Side-chain changes in a nanobody designed against chromosomal protein MC1c

The starting design was a 117-residue nanobody, modelled against the strands and neighbouring loops of chromosomal protein MC1c from Methanocella. All structures and outcomes described here are a model's predictions, plausible but never measured.

Target sequence: MVSTSNDTESRDKKNFGLINENGEEVGTYSGAQPRDAALKAANRGVTNIILREKGTKKLHYFKGKRELVPAPANAPEWIKKAAARNQGKIFKANVEKAGTANLEYSELERNPKSLFKVPATKK

Starting nanobody: QWQLVESGGGLVQAGGSLRLSCTASGFPLSFMLAGWYRQTAGNEREWVAFIGFGGWTKYADSVKGRFTISRDNAKNTVYLQMNSLKPEDTAVYYCAARLNGGIRRSWGQGTPVTVSS

Co-folded model of the target and the binder:
């Protein structure tokens, strides 16, 4: 029994690999939707979020932002207490979808680092 | 769908400078590997310079030390600063970009550069 009821309640959850600036997958984020995984990456300070849906060639592109905003009036007391140290503000992550693409098989076969390959030139 | 528009080409004396711009629309340039190519009549496009996602740059040997590629993600724009221009730099210059993780390229329409003796 690999999945639990909590995992089954989240069984539409998918695993996403974060692609860094060098084209490497560096970390795994889960979510029912790509946006859920993107929010987790944004909370860690990632601003150019590229997620590969594991087991597929699907890529999801998000802009991430982590901003200092006023704590909500209905926030739990522990959040209000944390916000008091910071002029009533808390960090909040947001993401904006930029688009999608499919990873080409040649990139998968040739190593994510080859994403920076320079096209051949003729001499 | 995203598009690239080049500007900044023109006529310049040998030894002079020009700055080319390539502005992307429809998708953030920060996700793209971007570069410049050039083409003379009757020849295939030749690579000039690339700028990667982490800011790494690479140049063709013929332009090293004279050309500098850069980008401003806030303006969604890539630049090519061309210094110490030579008549052999005369070409139509094209901006190209592709998404990180994909190989699909988009090209601008080109901006002509003429370097006179």
């Amino acid at each position: 029994m690999v999945s639990t009821s909590n995992d089954t309640e989240s069984r539409d959850k998918k695993n996403f690999g974060l692609i860094n600036e060098n084209g490497e997958e560096v970390g795994t984020y889960s979510g029912a939707q790509p946006r859920d995984a993107a929010l987790k990456a944004a909370n860690r300070g990632v601003t150019n979020i590229i997620l590969r849906e594991k087991g597929t060639k699907k890529l999801h592109y998000f802009k991430g932002k982590r901003e200092l905003v006023p704590a909500p009036a209905n926030a739990p007391e522990w959040i209000k207490k944390a916000a008091a140290r910071n002029q009533g503000k808390i960090f909040k992550a947001n993401v904006e979808k930029a688009g999608t693409a499919n990873l080409e098989y040649s990139e998968l076969e040739r190593n994510p680092k080859s994403l920076f390959k320079v096209p051949a030139t003729k001499k | 769908q995203w598009q690239l528009v080049e500007s900044g080409g023109g006529l310049v004396q040998a030894g002079g400078s020009l700055r080319l711009s390539c502005t992307a629309s429809g998708f953030p340039l920060s996700f793209m590997l971007a570069g410049w190519y050039r083409q003379t009549a009757g020849n295939e496009r030749e690579w000039v310079a690339f700028i990667g996602f982490g800011g790494w740059t690479k140049y063709a040997d013929s332009v090293k030390g004279r050309f500098t590629i850069s980008r401003d993600n806030a303006k969604n724009t890539v630049y090519l600063q061309m210094n110490s221009l030579k008549p052999e730099d005369t070409a139509v210059y094209y901006c190209a970009a592709r998404l990180n993780g994909g190989i699909r390229r988009s090209w601008g329409q080109g901006t002509p550069v003429t370097v006179s003796s």

Numbering is sequential along each chain, with no antibody scheme. In the binder's first loop, CDR1, Phe27 lay against target Tyr61, Ala98 and Gly99, while Ser30 hydrogen-bonded to target Asn48 and Lys63. Binder Phe31 covered target Asn48, Ile50, Tyr61, Phe62, Lys63 and Ala98. CDR2 met target Glu21, and CDR3 stretched from target Ile50 and Tyr61 to Glu104, Leu115 and Pro119. Each step altered the working design, meaning the best so far.

Step 1 changed phenylalanine 31 to leucine, lysine 58 to phenylalanine, leucine 99 to phenylalanine and glycine 101 to methionine. Affinity was estimated to be far lower than the starting design's, and no reliable pose emerged. Losing the broadly packed ring of binder Phe31 was one plausible cause.

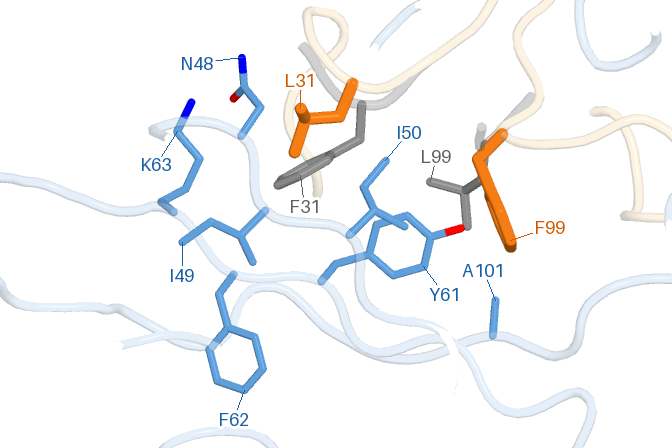
Phenylalanine 31 to leucine and leucine 99 to phenylalanine, overlaid on the earlier pose near target Ile50 and Tyr61, with old side chains gray, new ones orange and target residues blue. The close-ups each come from a single predicted structure, whose polar contacts are dashed; the description keeps to bonds found in a majority of the models.

Step 2 changed glycine 52 to histidine and asparagine 100 to aspartate. The variant was predicted to bind much less strongly, and its placement was uncertain. Binder Asn100 had hydrogen-bonded to the backbone of target Asn20 and touched Ile50. Aspartate lacks the amide donor and may have put charge beside a nonpolar surface.

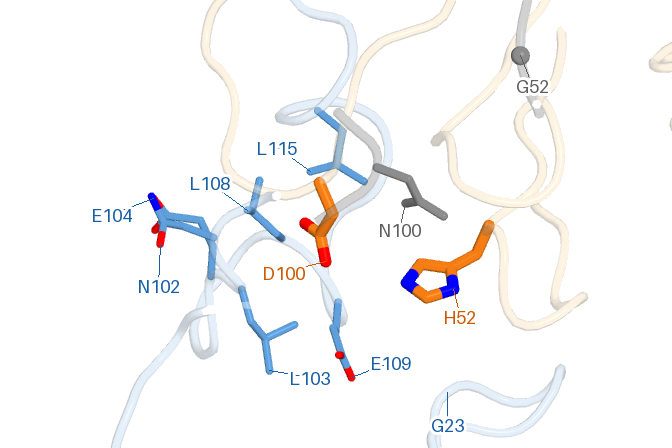
Asparagine 100 to aspartate and glycine 52 to histidine, with target Gly23, Glu104 and Leu115.

Step 3 changed serine 30 to glutamine and glycine 52 to methionine. Computed binding strength seemed far lower, with no dependable pose. Glutamine may have been too long for serine's hydrogen bonds to target Asn48 and Lys63. Alternatively, since step 2 also enlarged binder Gly52, that position may have lacked room.

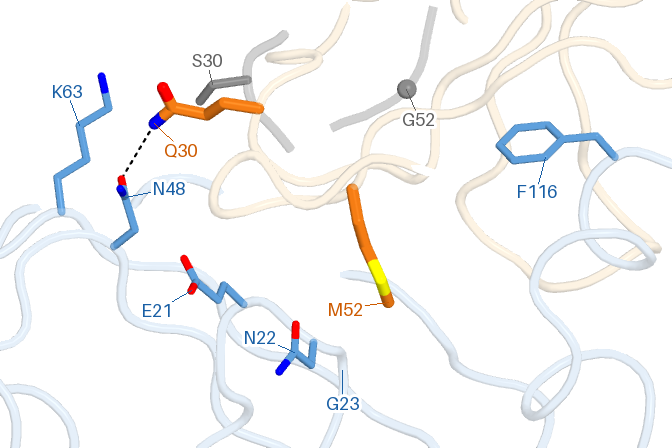
Serine 30 to glutamine and glycine 52 to methionine, with target Glu21, Asn48 and Lys63.

Step 4 changed tryptophan 56 to threonine, asparagine 100 to leucine, glycine 102 to serine and arginine 105 to tyrosine. With these installed, the nanobody was predicted to be a superior binder, and it became the working design. Binder Leu100 gave up the bond to target Asn20, kept its backbone bond to Tyr61 and packed against Ile50 and Phe116, suitably nonpolar partners. Binder Ser102 added a hydrogen bond to target Glu104. Either could have helped, while the other changed residues made little or no contact.

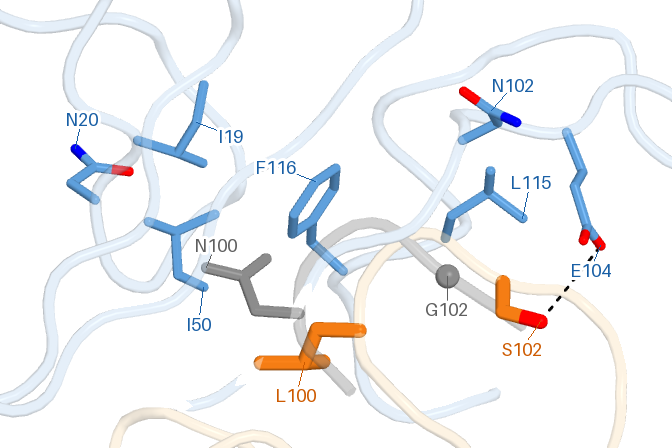
Asparagine 100 to leucine and glycine 102 to serine, with target Ile50, Glu104 and Phe116.

Step 5 changed phenylalanine 31 to serine and serine 102 to valine. Interaction was expected to be strongly disfavoured, and the pose was unresolved. Serine could hardly cover the surface beneath binder Phe31, and valine had no hydroxyl to offer target Glu104, so both may have contributed.

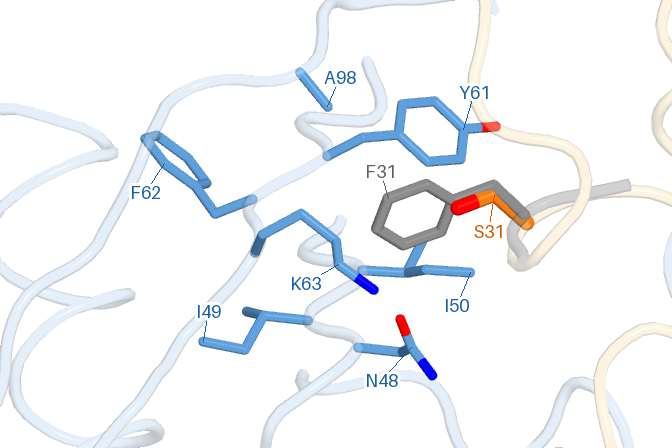
Phenylalanine 31 to serine, overlaid on the earlier pose near target Ile50, Tyr61 and Phe62.

Step 6 changed serine 30 to threonine and tyrosine 105 to isoleucine. Estimated affinity was lower than the working design's. Binder Thr30 kept the hydrogen bond to target Asn48 but lost that to Lys63, perhaps because its extra methyl group reoriented the hydroxyl. At target Leu115, binder Leu33 gained packing while binder Arg98 lost its hydrogen bond.

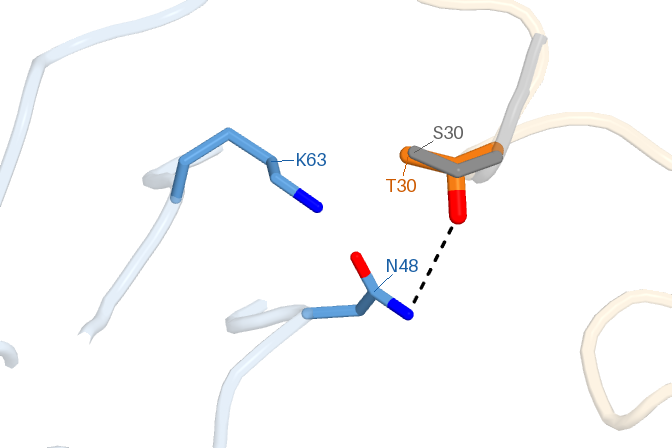
Serine 30 to threonine near target Asn48 and Lys63, with the old binder overlaid on the new pose.

Step 7 changed phenylalanine 27 to leucine and serine 102 to asparagine. In the model, this variant bound far less strongly and could not be placed reliably. Leucine may have matched target Tyr61, Ala98 and Gly99 less well than a flat ring, though asparagine's effect could not be separated.

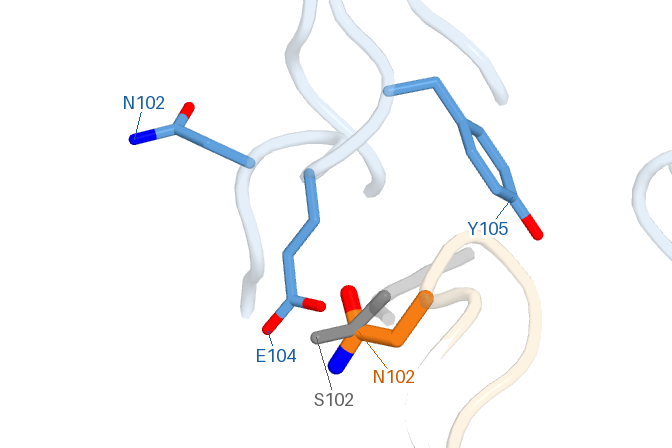
Serine 102 to asparagine, with target Asn102, Glu104 and Tyr105.

Step 8 changed phenylalanine 53 to leucine and serine 102 to leucine. Predicted binding strength was higher, and both changes were carried forward. Binder Leu53 retained only the contact with target Glu21, and binder Leu102 traded a hydrogen bond with target Glu104 for packing. These local contacts hardly explained the gain. It may instead have come from a shifted pose, which brought binder Leu33, Tyr37 and Phe50 against target Leu115, Pro119 and Phe116, respectively.

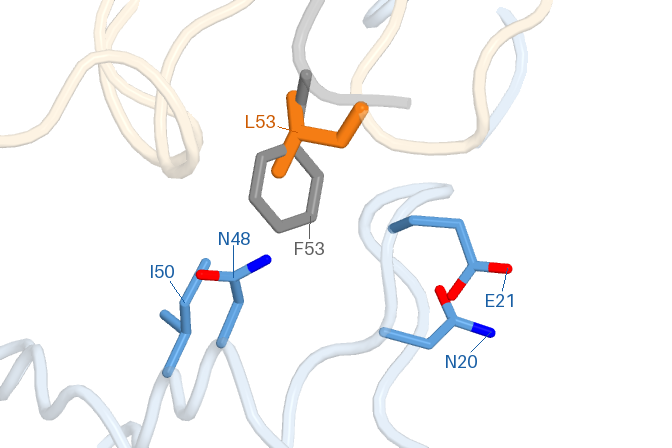
Phenylalanine 53 to leucine, with target Asn20, Glu21, Asn48 and Ile50.

Step 9 changed arginine 98 to lysine and leucine 99 to tyrosine. The result was a far inferior binder by prediction, without a trustworthy pose. Binder Arg98 had hydrogen-bonded to the backbone of target Ser114 and Leu115, which lysine's smaller head might not bridge. Tyrosine may also have crowded target Tyr61.

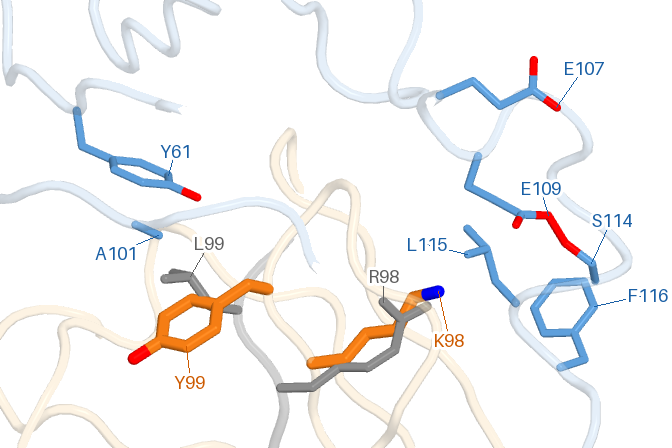
Arginine 98 to lysine and leucine 99 to tyrosine, with target Tyr61, Ser114 and Leu115.

Step 10 changed phenylalanine 27 to asparagine, phenylalanine 31 to tyrosine, phenylalanine 50 to histidine and tyrosine 105 to threonine. The modelled interaction was heavily disfavoured, and its geometry was uncertain. Rings that had rested on target Tyr61, Phe116 and Pro119 became smaller or more polar, probably weakening nonpolar packing.

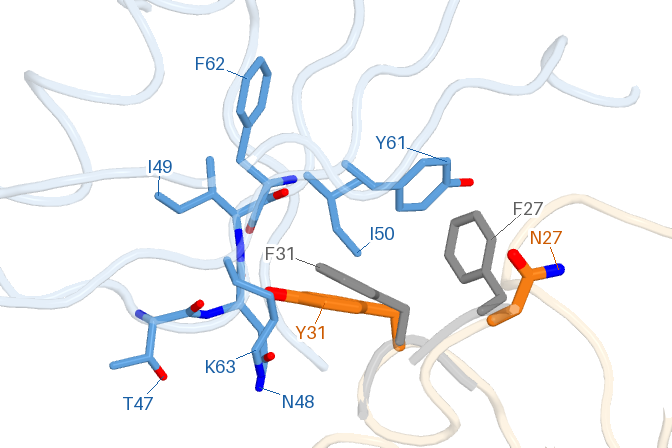
Phenylalanine 31 to tyrosine and phenylalanine 27 to asparagine, overlaid on the earlier pose near target Asn48 and Tyr61.

Step 11 changed phenylalanine 27 to tyrosine and arginine 98 to isoleucine. Affinity was estimated to fall far below the working design's, with no convincing pose. Isoleucine's side chain cannot hydrogen-bond to the target backbone, and the added hydroxyl may have fitted poorly near target Tyr61.

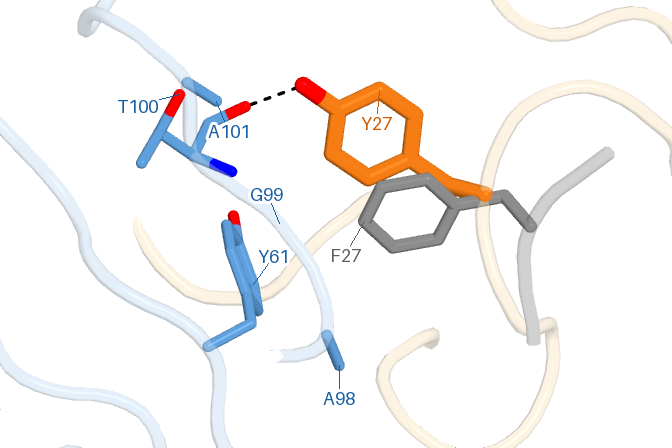
Phenylalanine 27 to tyrosine, with target Tyr61, Ala98 and Gly99.

Step 12 changed phenylalanine 31 to valine and glycine 101 to glutamine. The variant was expected to bind much more weakly, and its position remained unclear. Valine probably covered too little of the target's strands. Binder Gly101 had shared a backbone hydrogen bond with target Glu104, possibly in a conformation that suited glycine best.

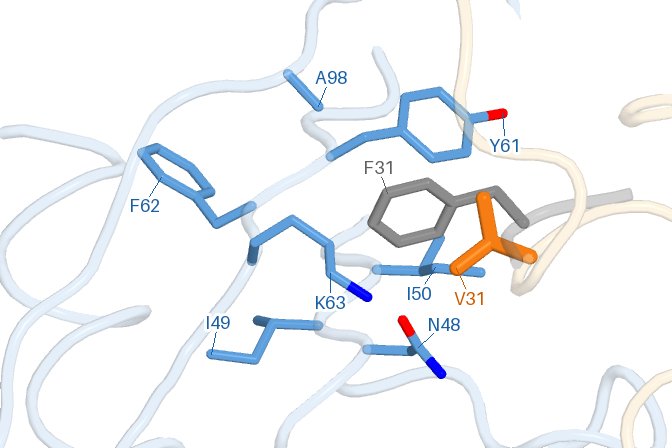
Phenylalanine 31 to valine, overlaid on the earlier pose near target Ile50, Tyr61 and Lys63.

Step 13 changed leucine 102 to threonine and isoleucine 103 to arginine. Computed binding strength rose, making this the working design. Binder Thr102 only grazed the target. Binder Arg103 packed against target Glu104, a complementary charge, but formed no salt bridge and lost the earlier backbone bond. The pose shifted again: binder Tyr37 moved from target Pro119 to Phe116, binder Trp47 moved from target Val118 to Lys113, and binder Pro28 reached target Lys63, while binder Leu100 left target Leu115. The benefit may have lain in this rearrangement.

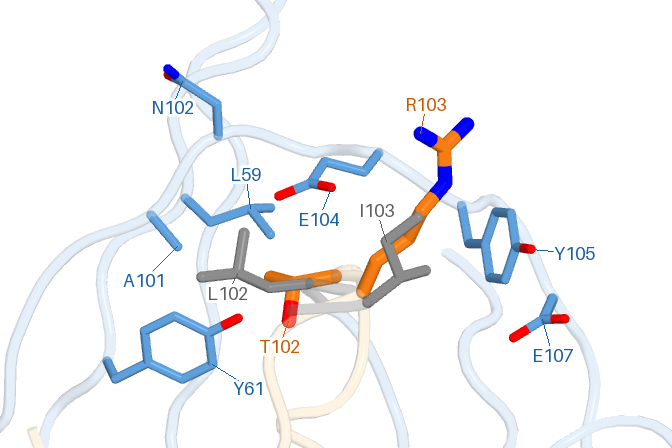
Isoleucine 103 to arginine and leucine 102 to threonine, with target Tyr61, Glu104 and Glu107.

Step 14 changed phenylalanine 27 to tyrosine and threonine 56 to arginine. With both installed, the nanobody was predicted to be a much poorer binder. Although binder Arg56 formed a salt bridge with target Glu109, binder Tyr27 merely brushed the surface that phenylalanine had covered. Binder Pro28 lost target Ala98, and binder Ser30 lost its bond to target Lys63. The loosening of CDR1 apparently outweighed the new charge pair.

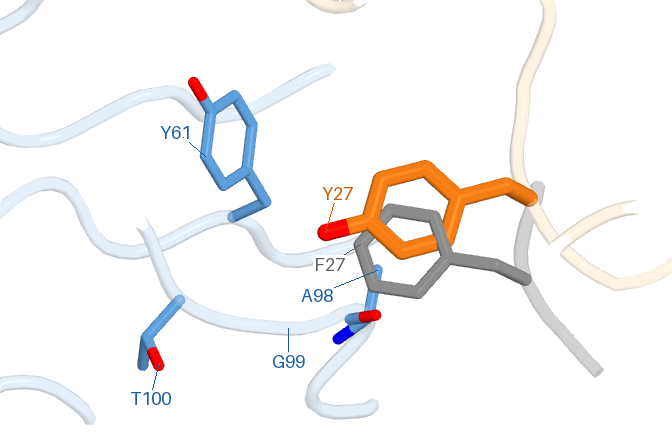
Phenylalanine 27 to tyrosine, with target Tyr61, Ala98, Gly99 and Thr100.

Step 15 changed proline 28 to glycine, phenylalanine 31 to histidine, isoleucine 51 to valine and arginine 98 to serine. Interaction was computed to be strongly disfavoured, with no clear pose. Binder Arg98 had by now formed a salt bridge with target Glu107, which serine could not replace. A more flexible, more polar CDR1 may have added to the cost.

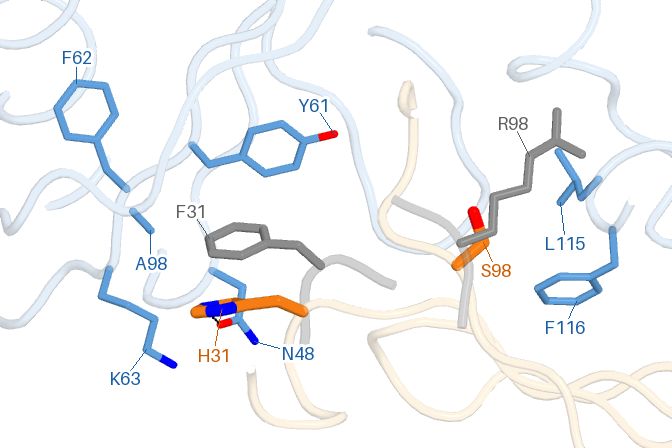
Phenylalanine 31 to histidine and arginine 98 to serine, with target Tyr61, Leu115 and Phe116.

Step 16 changed phenylalanine 31 to asparagine and arginine 98 to valine. Estimated affinity was far lower, and placement was again unreliable. A small polar group replaced the packing ring and a nonpolar one replaced the charged donor, probably mismatching both target surfaces.

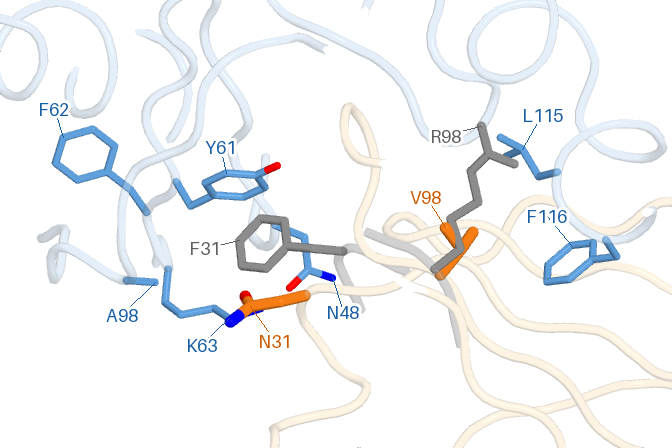
Phenylalanine 31 to asparagine and arginine 98 to valine, with target Tyr61, Leu115 and Phe116.

Step 17 changed serine 30 to tryptophan, leucine 53 to isoleucine, arginine 103 to lysine and tyrosine 105 to leucine. The variant was predicted to bind far less strongly than the working design. Binder Ile53 still met target Glu21, binder Lys103 gained a backbone bond to target Glu104, and binder Leu105 reached target Phe116. However, binder Trp30 replaced the hydrogen bonds to target Asn48 and Lys63 with bulky packing, a plausible but unisolated cause.

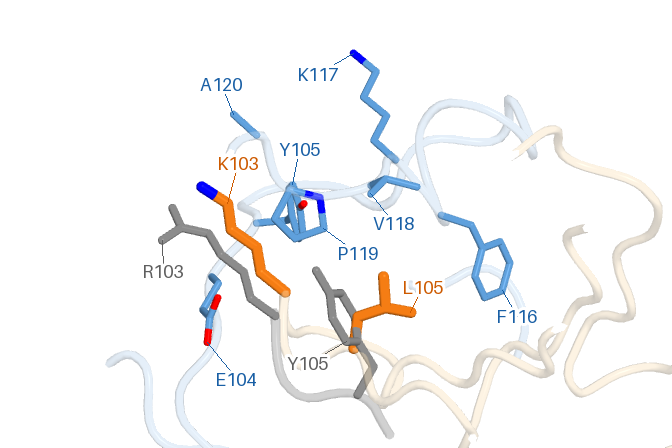
Arginine 103 to lysine and tyrosine 105 to leucine, with target Glu104, Tyr105 and Phe116.

The best design overall came from step 13, differing from the start by Leu53, Thr56, Leu100, Thr102, Arg103 and Tyr105. Its predicted binding was far better than the starting design's, with moderate confidence in the interface.

Final sequence: QWQLVESGGGLVQAGGSLRLSCTASGFPLSFMLAGWYRQTAGNEREWVAFIGLGGTTKYADSVKGRFTISRDNAKNTVYLQMNSLKPEDTAVYYCAARLLGTRRYSWGQGTPVTVSS

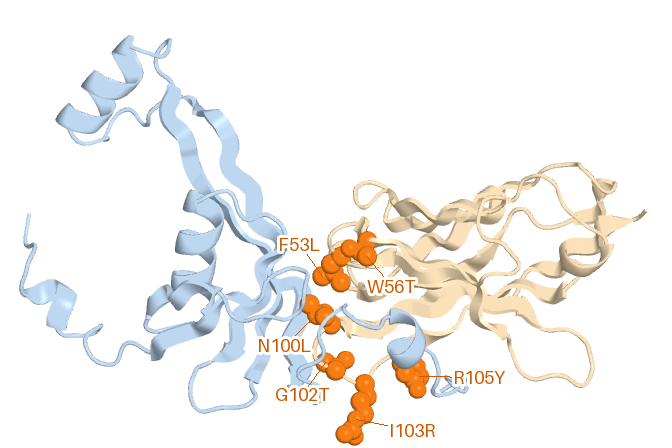
The whole final complex, with the target pale blue, the binder pale orange and side chains that differ from the start as orange spheres.

The predictions favoured a binder with phenylalanines at 27 and 31 over the strands around target Tyr61, and a small serine at 30 bonding to target Asn48 and Lys63. In CDR3 they favoured arginine at 98 for target Glu107 and the Leu115 backbone, leucines at 99 and 100 for target Tyr61 and Ile50, and glycine at 101 against the target Glu104 backbone. The best pose also laid binder Leu33, Tyr37, Trp47 and Phe50 along the target helix from Pro112 to Phe116. Binder positions 53, 102 and 103 allowed more variety.

The changes to avoid, by these predictions, were replacing binder Phe27, Ser30, Phe31 or Arg98, even with close relatives, enlarging Gly52 or Gly101, and putting a ring at 99 or an acid at 100. Because changes always came in groups, the warnings that recurred across steps deserve the most weight.